The target is the regulatory protein MunI from Candidatus Roizmanbacteria.

Target sequence: MKYKHTYGRLGKEISRIRKAKDISQDNLAVNCNIDRSYLSEIEEGKANPSLKILCNIADGLNIQISQLFINI

Starting antibody Fv, with its heavy (H:) and light (L:) chains each numbered sequentially: VH: QVQLQQSGAELVRPGTSVKISCKASGYNFTSSYIGWVKQRPGHGLEWIGDILIKDGDTNYNEKFKGKATLTADTSSSTAYMQLSSLTSEDSAVYFCATDVDDEEYWGQGTTLTVSS VL: DIQMTQSSSSFSVSLGDRTTITCKASEDIGNELAWFQQKPGNAPRLLISGASTLQTGVPSRFSGSGSGKDYTLSITSLQTEDVATYYCQQYIGQTITFGGGTKLEIK

Modelled complex:
């Protein structure tokens, strides 16, 4: 079977870090200036976010962007 | 040559458990996933779940939560699927699969027969 | 869950003819669509990923197209070795679903 490996693992890592820091999807979405529904799609691996969006998410999580790719 | 070699056919009684193995060779086992698929005659293909070998993280089809348990042993390059509380509905061919360098590889299939 | 529907369960087709197999998703899957070929006694074989990307070693007579919810596998000159069952599969999210399959037979 085929998987969406990169964006699926990326979304899972975003969700893991966000939850570990006790940040809600609503709060992260506001900090990143994106819709909460779009953040939900990113975390589920359904979206293909741009590098700009990923940088904004990393900033909103207060991490280096490389940490989003540690399991890829 | 990438290869997935599955354990042999099983004939088991209802209510028992079985553990099907999938041994990987020819690539870095920790670099990819092992996914599992069920095929019953006349019912096509059903995705069971997958396991990321690097960290052991699993992702299950809701239908198979509580039925299937996916594990891996990196020292032997082997993935496992345990099926519990077996019923006749679990009689099927089970496949493992992986993705290496954008190419997909499948095991040969393991036939499970749960006799009533 | 995203349901994948293959409207035809089987076709009878003459050698050398063009045939198409369709697959409909219950929601937009953004071209995260794969096609598999399976012959009896064998594991499925990946033919196409990303709706239209032909896999290594797959004959050029196979092609894929479509977008959104509607996808098509085409075989432009049917050969005897193309007799098989064909499955579509979505992979847009972390869950995977297959179509019910379309069996291709020679008349």
């Amino acid at each position: 079977m085929k998987y969406k490996h990169t964006y699926g693992r990326l979304g899972k890592e975003i969700s893991r870090i966000r939850k570990a820091k006790d940040i809600s999807q609503d709060n992260l979405a506001v900090n990143c200036n994106i819709d909460r529904s779009y953040l939900s799609e990113i975390e589920e691996g359904k979206a293909n976010p741009s590098l700009k969006i990923l940088c904004n998410i990393a900033d909103g999580l207060n991490i280096q962007i490389s940490q989003l790719f540690i399991n890829i | 040559q990438v290869q997935l070699q599955q354990s042999g056919a099983e004939l088991v009684r209802p209510g028992t458990s079985v553990k099907i193995s999938c041994k990987a060779s020819g690539y870095n086992f920790t670099s990819s996933y092992i996914g599992w698929v069920k095929q019953r005659p006349g019912h096509g293909l059903e995705w069971i779940g997958d396991i990321l070998i690097k960290d052991g993280d699993t992702n299950y089809n809701e239908k198979f939560k509580g039925k299937a348990t996916l594990t891996a042993d990196t020292s032997s390059s082997t993935a496992y699927m345990q099926l519990s509380s077996l019923t006749s509905e679990d009689s099927a061919v089970y496949f493992c699969a992986t993705d290496v360098d954008d190419e997909e590889y499948w095991g040969q299939g393991t036939t499970l027969t749960v006799s009533s | 869950d995203i349901q994948m529907t293959q409207s035809s369960s089987s076709f009878s087709v003459s050698l050398g003819d063009r045939t198409t197999i369709t697959c409909k998703a219950s929601e937009d899957i953004g071209n995260e669509l794969a096609w598999f070929q399976q012959k009896p006694g064998n594991a499925p074989r990946l033919l196409i990923s990303g709706a239209s990307t032909l896999q290594t070693g797959v004959p050029s007579r196979f092609s894929g197209s479509g977008s959104g919810k509607d996808y098509t596998l085409s075989i432009t000159s049917l050969q005897t070795e193309d007799v098989a069952t064909y499955y579509c599969q979505q992979y847009i999210g972390q869950t995977i679903t297959f179509g019910g399959g379309t069996k291709l037979e020679i008349k």

All structures and changes in binding described here come from computation, not from experiment.

Trial 1 changes H: lysine 54 to valine in CDR-H2, and the modelled interaction gets weaker. A long, positively charged side chain becomes short and hydrophobic. Neither the variant nor the parent, here the starting design, has a reliable placement on the target, so contacts cannot explain the difference.

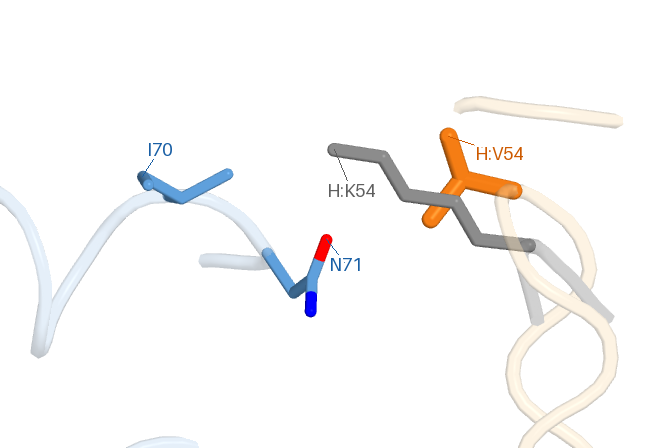
H: lysine 54 to valine near target Ile70 and Asn71, with the old side chain gray, the new one orange and target residues blue. Only one of the repeated predictions is pictured each time, with dashes for its possible hydrogen bonds; some don't hold up in repeat predictions, and the text doesn't count them.

Trial 2, L: tyrosine 91 to aspartate in CDR-L3, is predicted to impair binding. An aromatic ring gives way to a small acid. The binding mode stays uncertain, and the parent is kept.

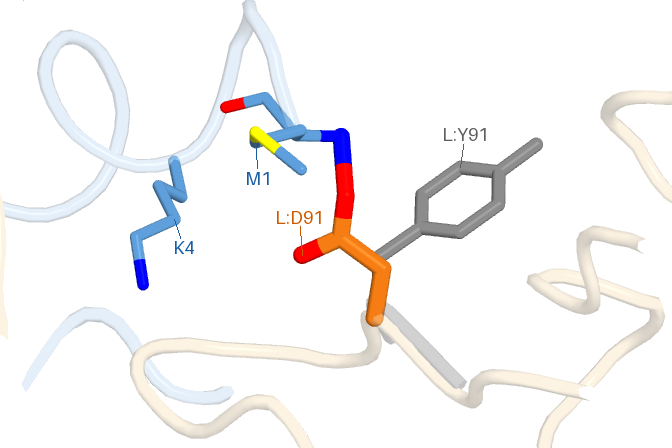
L: tyrosine 91 to aspartate in superimposed models, with target Met1 and Lys4.

Trial 3 combines H: isoleucine 51 to valine in CDR-H2 with L: glutamine 89 to isoleucine in CDR-L3. The pair is expected to hurt. One edit trims a methyl group and the other removes a hydrogen-bonding amide, but their effects cannot be separated, and there are no dependable contacts to consult.

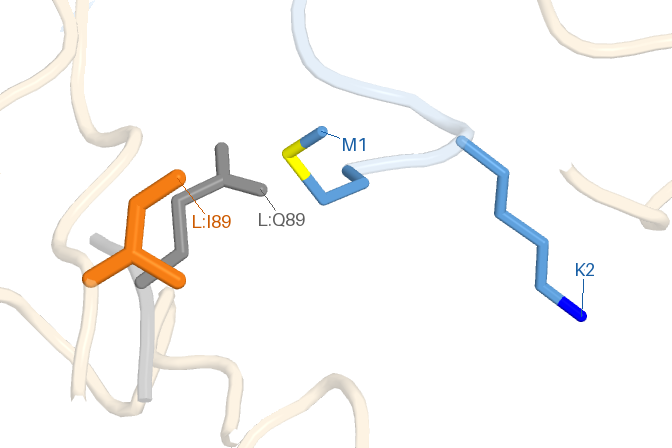
L: glutamine 89 to isoleucine, with target Met1 and Lys2.

Trial 4 makes two CDR-H2 edits, H: aspartate 50 to valine and H: asparagine 59 to histidine. Predicted binding is essentially unchanged. A defined pose does emerge, with H:Val50 resting against target Met1 and Tyr3 and H:His59 grazing Tyr3. These contacts bring no overall gain, so neither edit is kept.

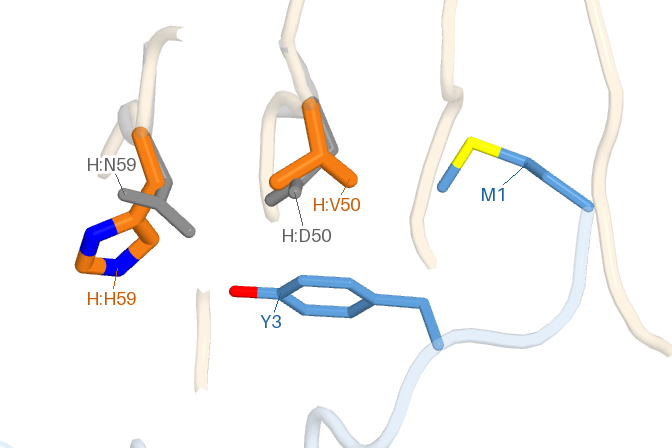
H: aspartate 50 to valine and H: asparagine 59 to histidine in superimposed models, with target Met1 and Tyr3.

In trial 5, H: isoleucine 51 to phenylalanine is expected to reduce affinity. This CDR-H2 side chain stays hydrophobic but grows bulkier. With no trustworthy pose before or after, the cause is unclear.

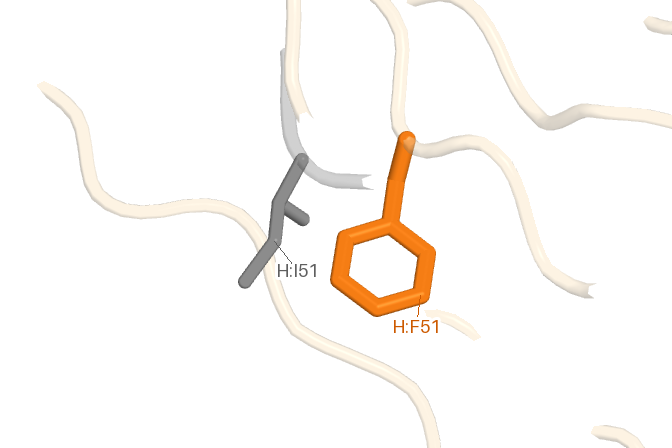
H: isoleucine 51 to phenylalanine, with no target residue close enough to draw.

Trial 6 changes H: tyrosine 33 to aspartate in CDR-H1, and the modelled interaction stays about the same. Exchanging the ring for a negative charge leaves the antibody's placement unresolved, and the parent stands.

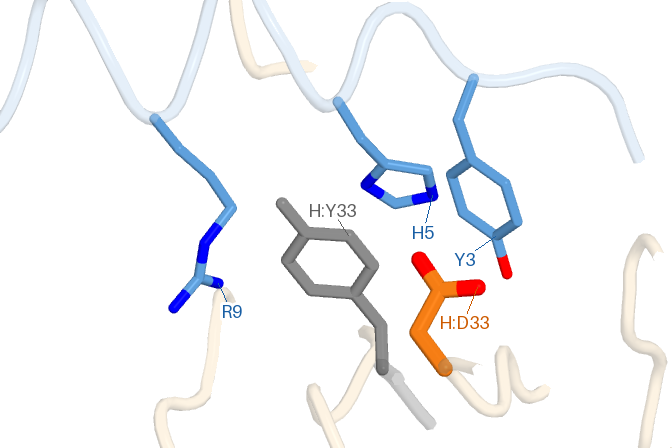
H: tyrosine 33 to aspartate, with target Tyr3, His5 and Arg9.

Trial 7, H: tyrosine 33 to leucine, is predicted to impair binding. Leucine keeps hydrophobic bulk but lacks the ring and hydroxyl. Without a settled pose, we cannot say why it fares worse than aspartate.

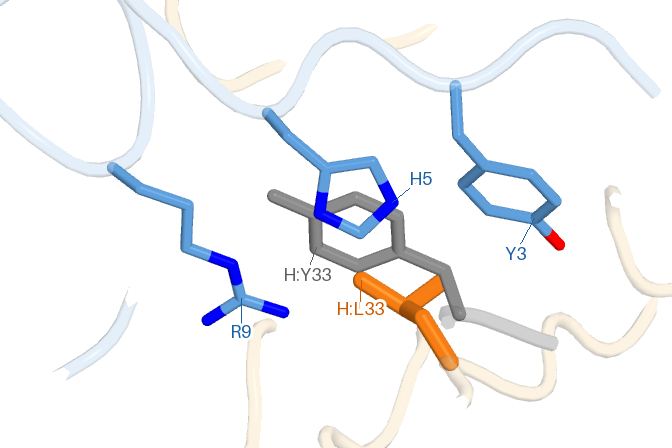
H: tyrosine 33 to leucine, with target Tyr3, His5 and Arg9.

With trial 8, L: glutamine 94 to glutamate in CDR-L3, the modelled interaction gets weaker. The edit adds a negative charge while nearly preserving shape. The complex is too uncertain to tie the loss to any target residue.

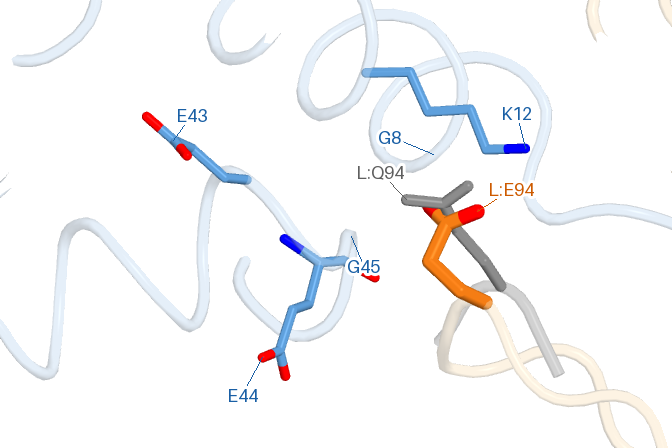
L: glutamine 94 to glutamate, with target Gly8, Lys12, Glu43, Glu44 and Gly45.

Trial 9 changes H: aspartate 99 to valine in CDR-H3 and is expected to hurt. It removes a charge and hydrogen-bond acceptors, though again no reliable contacts account for the result. The starting design remains the parent.

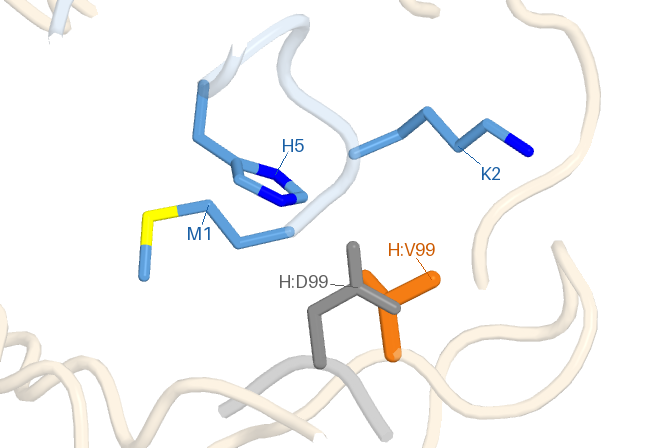
H: aspartate 99 to valine, with target Met1, Lys2 and His5.

Trial 10, H: aspartate 50 to asparagine in CDR-H2, is predicted to improve binding greatly. The previously uncertain complex takes on a defined pose, with H:Asn50 lying against Tyr3 in the target's N-terminal loop. Asparagine keeps the size and polarity of aspartate without its charge, which plausibly makes it easier to bury beside an aromatic ring. Valine also removed the charge in trial 4 without a gain, so the amide itself may matter, although the second edit there clouds the comparison. This variant becomes the parent.

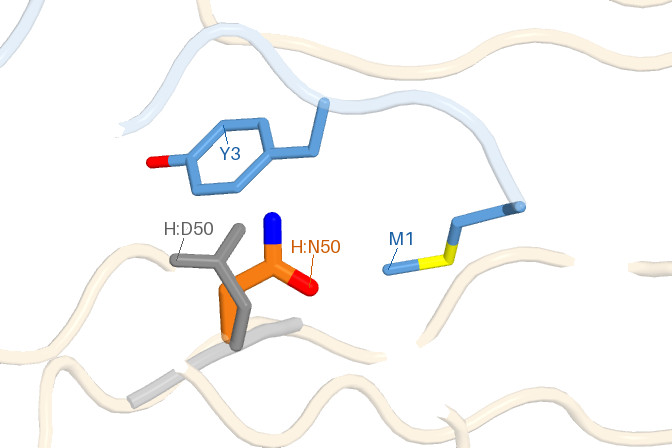
H: aspartate 50 to asparagine in superimposed models, with target Met1 and Tyr3.

Trial 11 changes H: glycine 35 to proline in CDR-H1, with little effect on expected affinity. Glycine only brushes target Met1, whereas the proline ring packs against it. Elsewhere, H:Lys54 gains a hydrogen bond to the target's Ile72 backbone, H:Asn59 gains one to target Tyr3, and L:Gln94 meets target Gly8. Target Lys2, however, loses its salt bridge with H:Asp99 and its backbone hydrogen bond with H:Glu104. Gains and losses appear to cancel, and the edit is not kept.

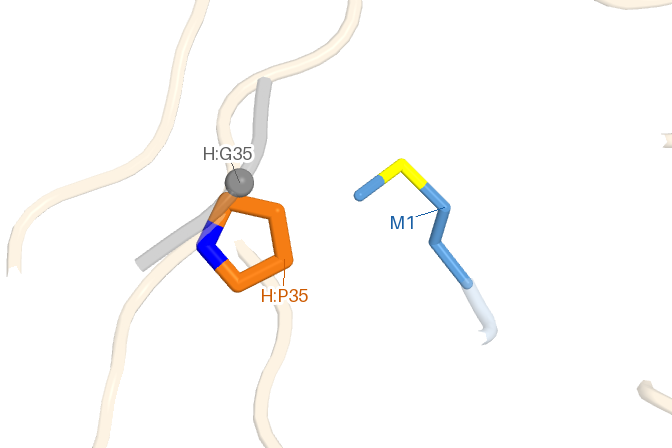
H: glycine 35 to proline, with target Met1.

In trial 12, H: asparagine 50 to tyrosine, the modelled interaction gets much weaker. The parent's asparagine sits against target Tyr3, while the variant has no dependable pose at all. A large ring probably crowds this spot. Taken together, the variants suggest that H:50 suits a small, neutral, polar residue, and asparagine stays.

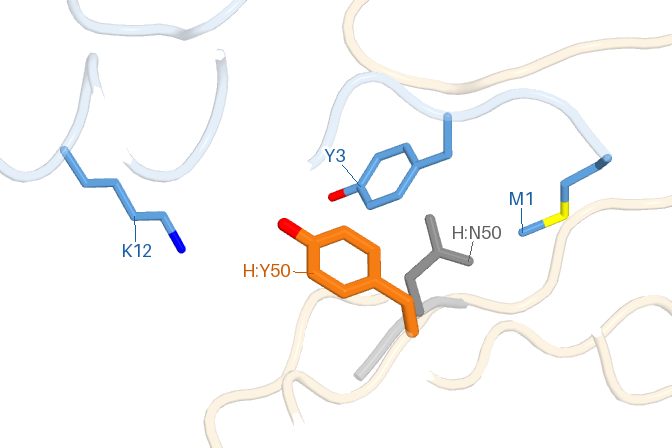
H: asparagine 50 to tyrosine in superimposed models, with target Met1, Tyr3 and Lys12.

Trial 13, L: tyrosine 91 to isoleucine, is expected to reduce affinity sharply. In the parent, this CDR-L3 tyrosine packs against target Lys2 and Lys4; with isoleucine, the pose becomes uncertain. A flat aromatic face can support the long hydrocarbon stems of lysines. Since aspartate also fared poorly here, the ring seems to offer something that neither hydrophobicity nor an opposite charge replaces. Tyrosine is retained.

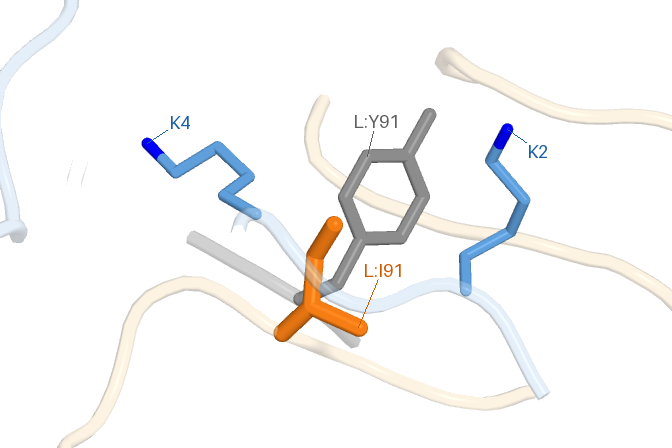
L: tyrosine 91 to isoleucine in superimposed models, with target Lys2 and Lys4.

Trial 14 changes H: lysine 54 to tyrosine in CDR-H2 and is predicted to improve binding. The lysine only skims target Ile70, Asn71 and Ile72. The pose now shifts, and the tyrosine packs against target Ile34, Tyr38 and Ile53 while hydrogen bonding to both the backbone and side chain of Asp35. A ring tipped with a hydroxyl appears well matched to this hydrophobic patch with a polar edge. Valine, tried in the starting design, offers neither that reach nor the hydroxyl.

The shift also lets H:Asn28 and H:Ser31 hydrogen bond to target Glu41, and brings H:Ser31 against target Tyr38. It costs the packing of H:Tyr33 on target His5 and of L:Glu32 on target Lys4, along with the salt bridge from H:Asp57 to target Lys12. The predicted gain therefore probably reflects the whole rearrangement. This variant becomes the parent.

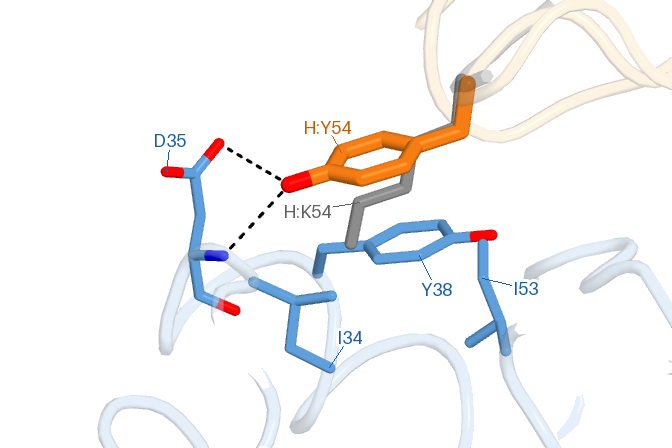
H: lysine 54 to tyrosine in superimposed models, with target Ile34, Asp35, Tyr38 and Ile53.

Trial 15 pairs H: serine 32 to glycine in CDR-H1 with H: glutamate 104 to aspartate in CDR-H3. Together they are expected to enhance affinity. H:32 only grazes target Asn48, before and after. The shorter H:Asp104 still packs against target Met1 but gives up glutamate's hydrogen bonds to the Met1 and Lys2 backbone. The salt bridge with target Lys2 passes from H:Asp99 to H:Asp102, and H:Asp99 gains a hydrogen bond to the target's Tyr3 backbone. H:Asn28 adds packing against target Glu41, while L:Gln89 loses its packing on target Met1. CDR-H3 may fit the target's N-terminus better this way, but neither edit can be credited alone. Both are kept.

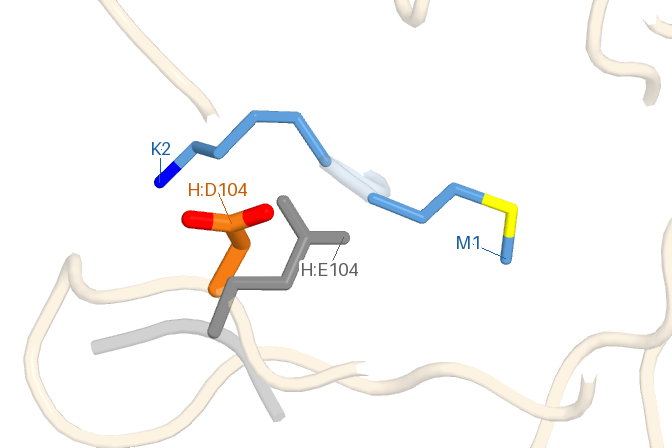
H: glutamate 104 to aspartate, with target Met1 and Lys2.

The best design thus carries H:Gly32, H:Asn50, H:Tyr54 and H:Asp104. It has a confidently modelled interface and is predicted to bind far more strongly than the starting design.

Final sequence: VH: QVQLQQSGAELVRPGTSVKISCKASGYNFTSGYIGWVKQRPGHGLEWIGNILIYDGDTNYNEKFKGKATLTADTSSSTAYMQLSSLTSEDSAVYFCATDVDDEDYWGQGTTLTVSS VL: DIQMTQSSSSFSVSLGDRTTITCKASEDIGNELAWFQQKPGNAPRLLISGASTLQTGVPSRFSGSGSGKDYTLSITSLQTEDVATYYCQQYIGQTITFGGGTKLEIK

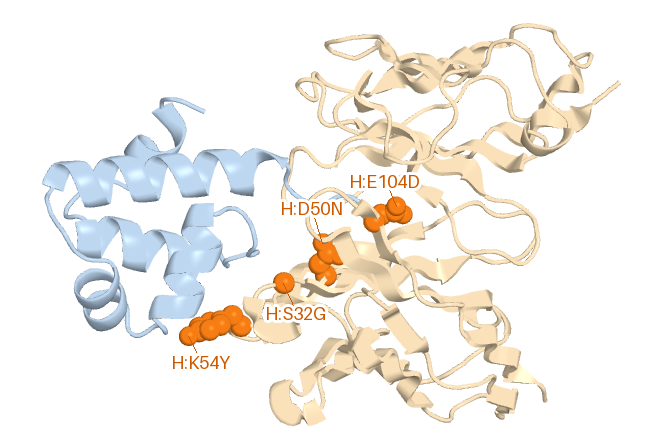
The final complex, with the target pale blue, the binder pale orange and side chains that differ from the start as orange spheres.

The predictions favor a binder that holds the target's N-terminal loop between its two chains. Target Met1 takes hydrophobic and aromatic neighbors: H:Tyr33, H:Trp106, L:Phe36, L:Ile96 and L:Phe98. Target Lys2 takes an acid for its charge (H:Asp102), packing along its stem (including L:Leu46 and L:Tyr91), and an amide for its backbone (L:Gln89). Target Tyr3 lies against H:Tyr33, L:Tyr91 and L:Ile96, with H:Asp99 bonding to its backbone. At H:50, the models prefer a small neutral amide, even though it makes no direct contact in the final pose.

A second patch, around target Ile34, Asp35, Tyr38 and Ile53, favors a hydrogen-bonding aromatic at H:54. Small polar residues complete the interface: H:Asn28 and H:Ser31 for target Glu41, and H:Asp55 for target Ser50.

The predictions most clearly disfavor an acid or a bulky ring at H:50 and the loss of the ring at L:91. More tentatively, because those models lack a reliable pose, they also argue against valine at H:54 or H:99, leucine at H:33, phenylalanine at H:51 and glutamate at L:94.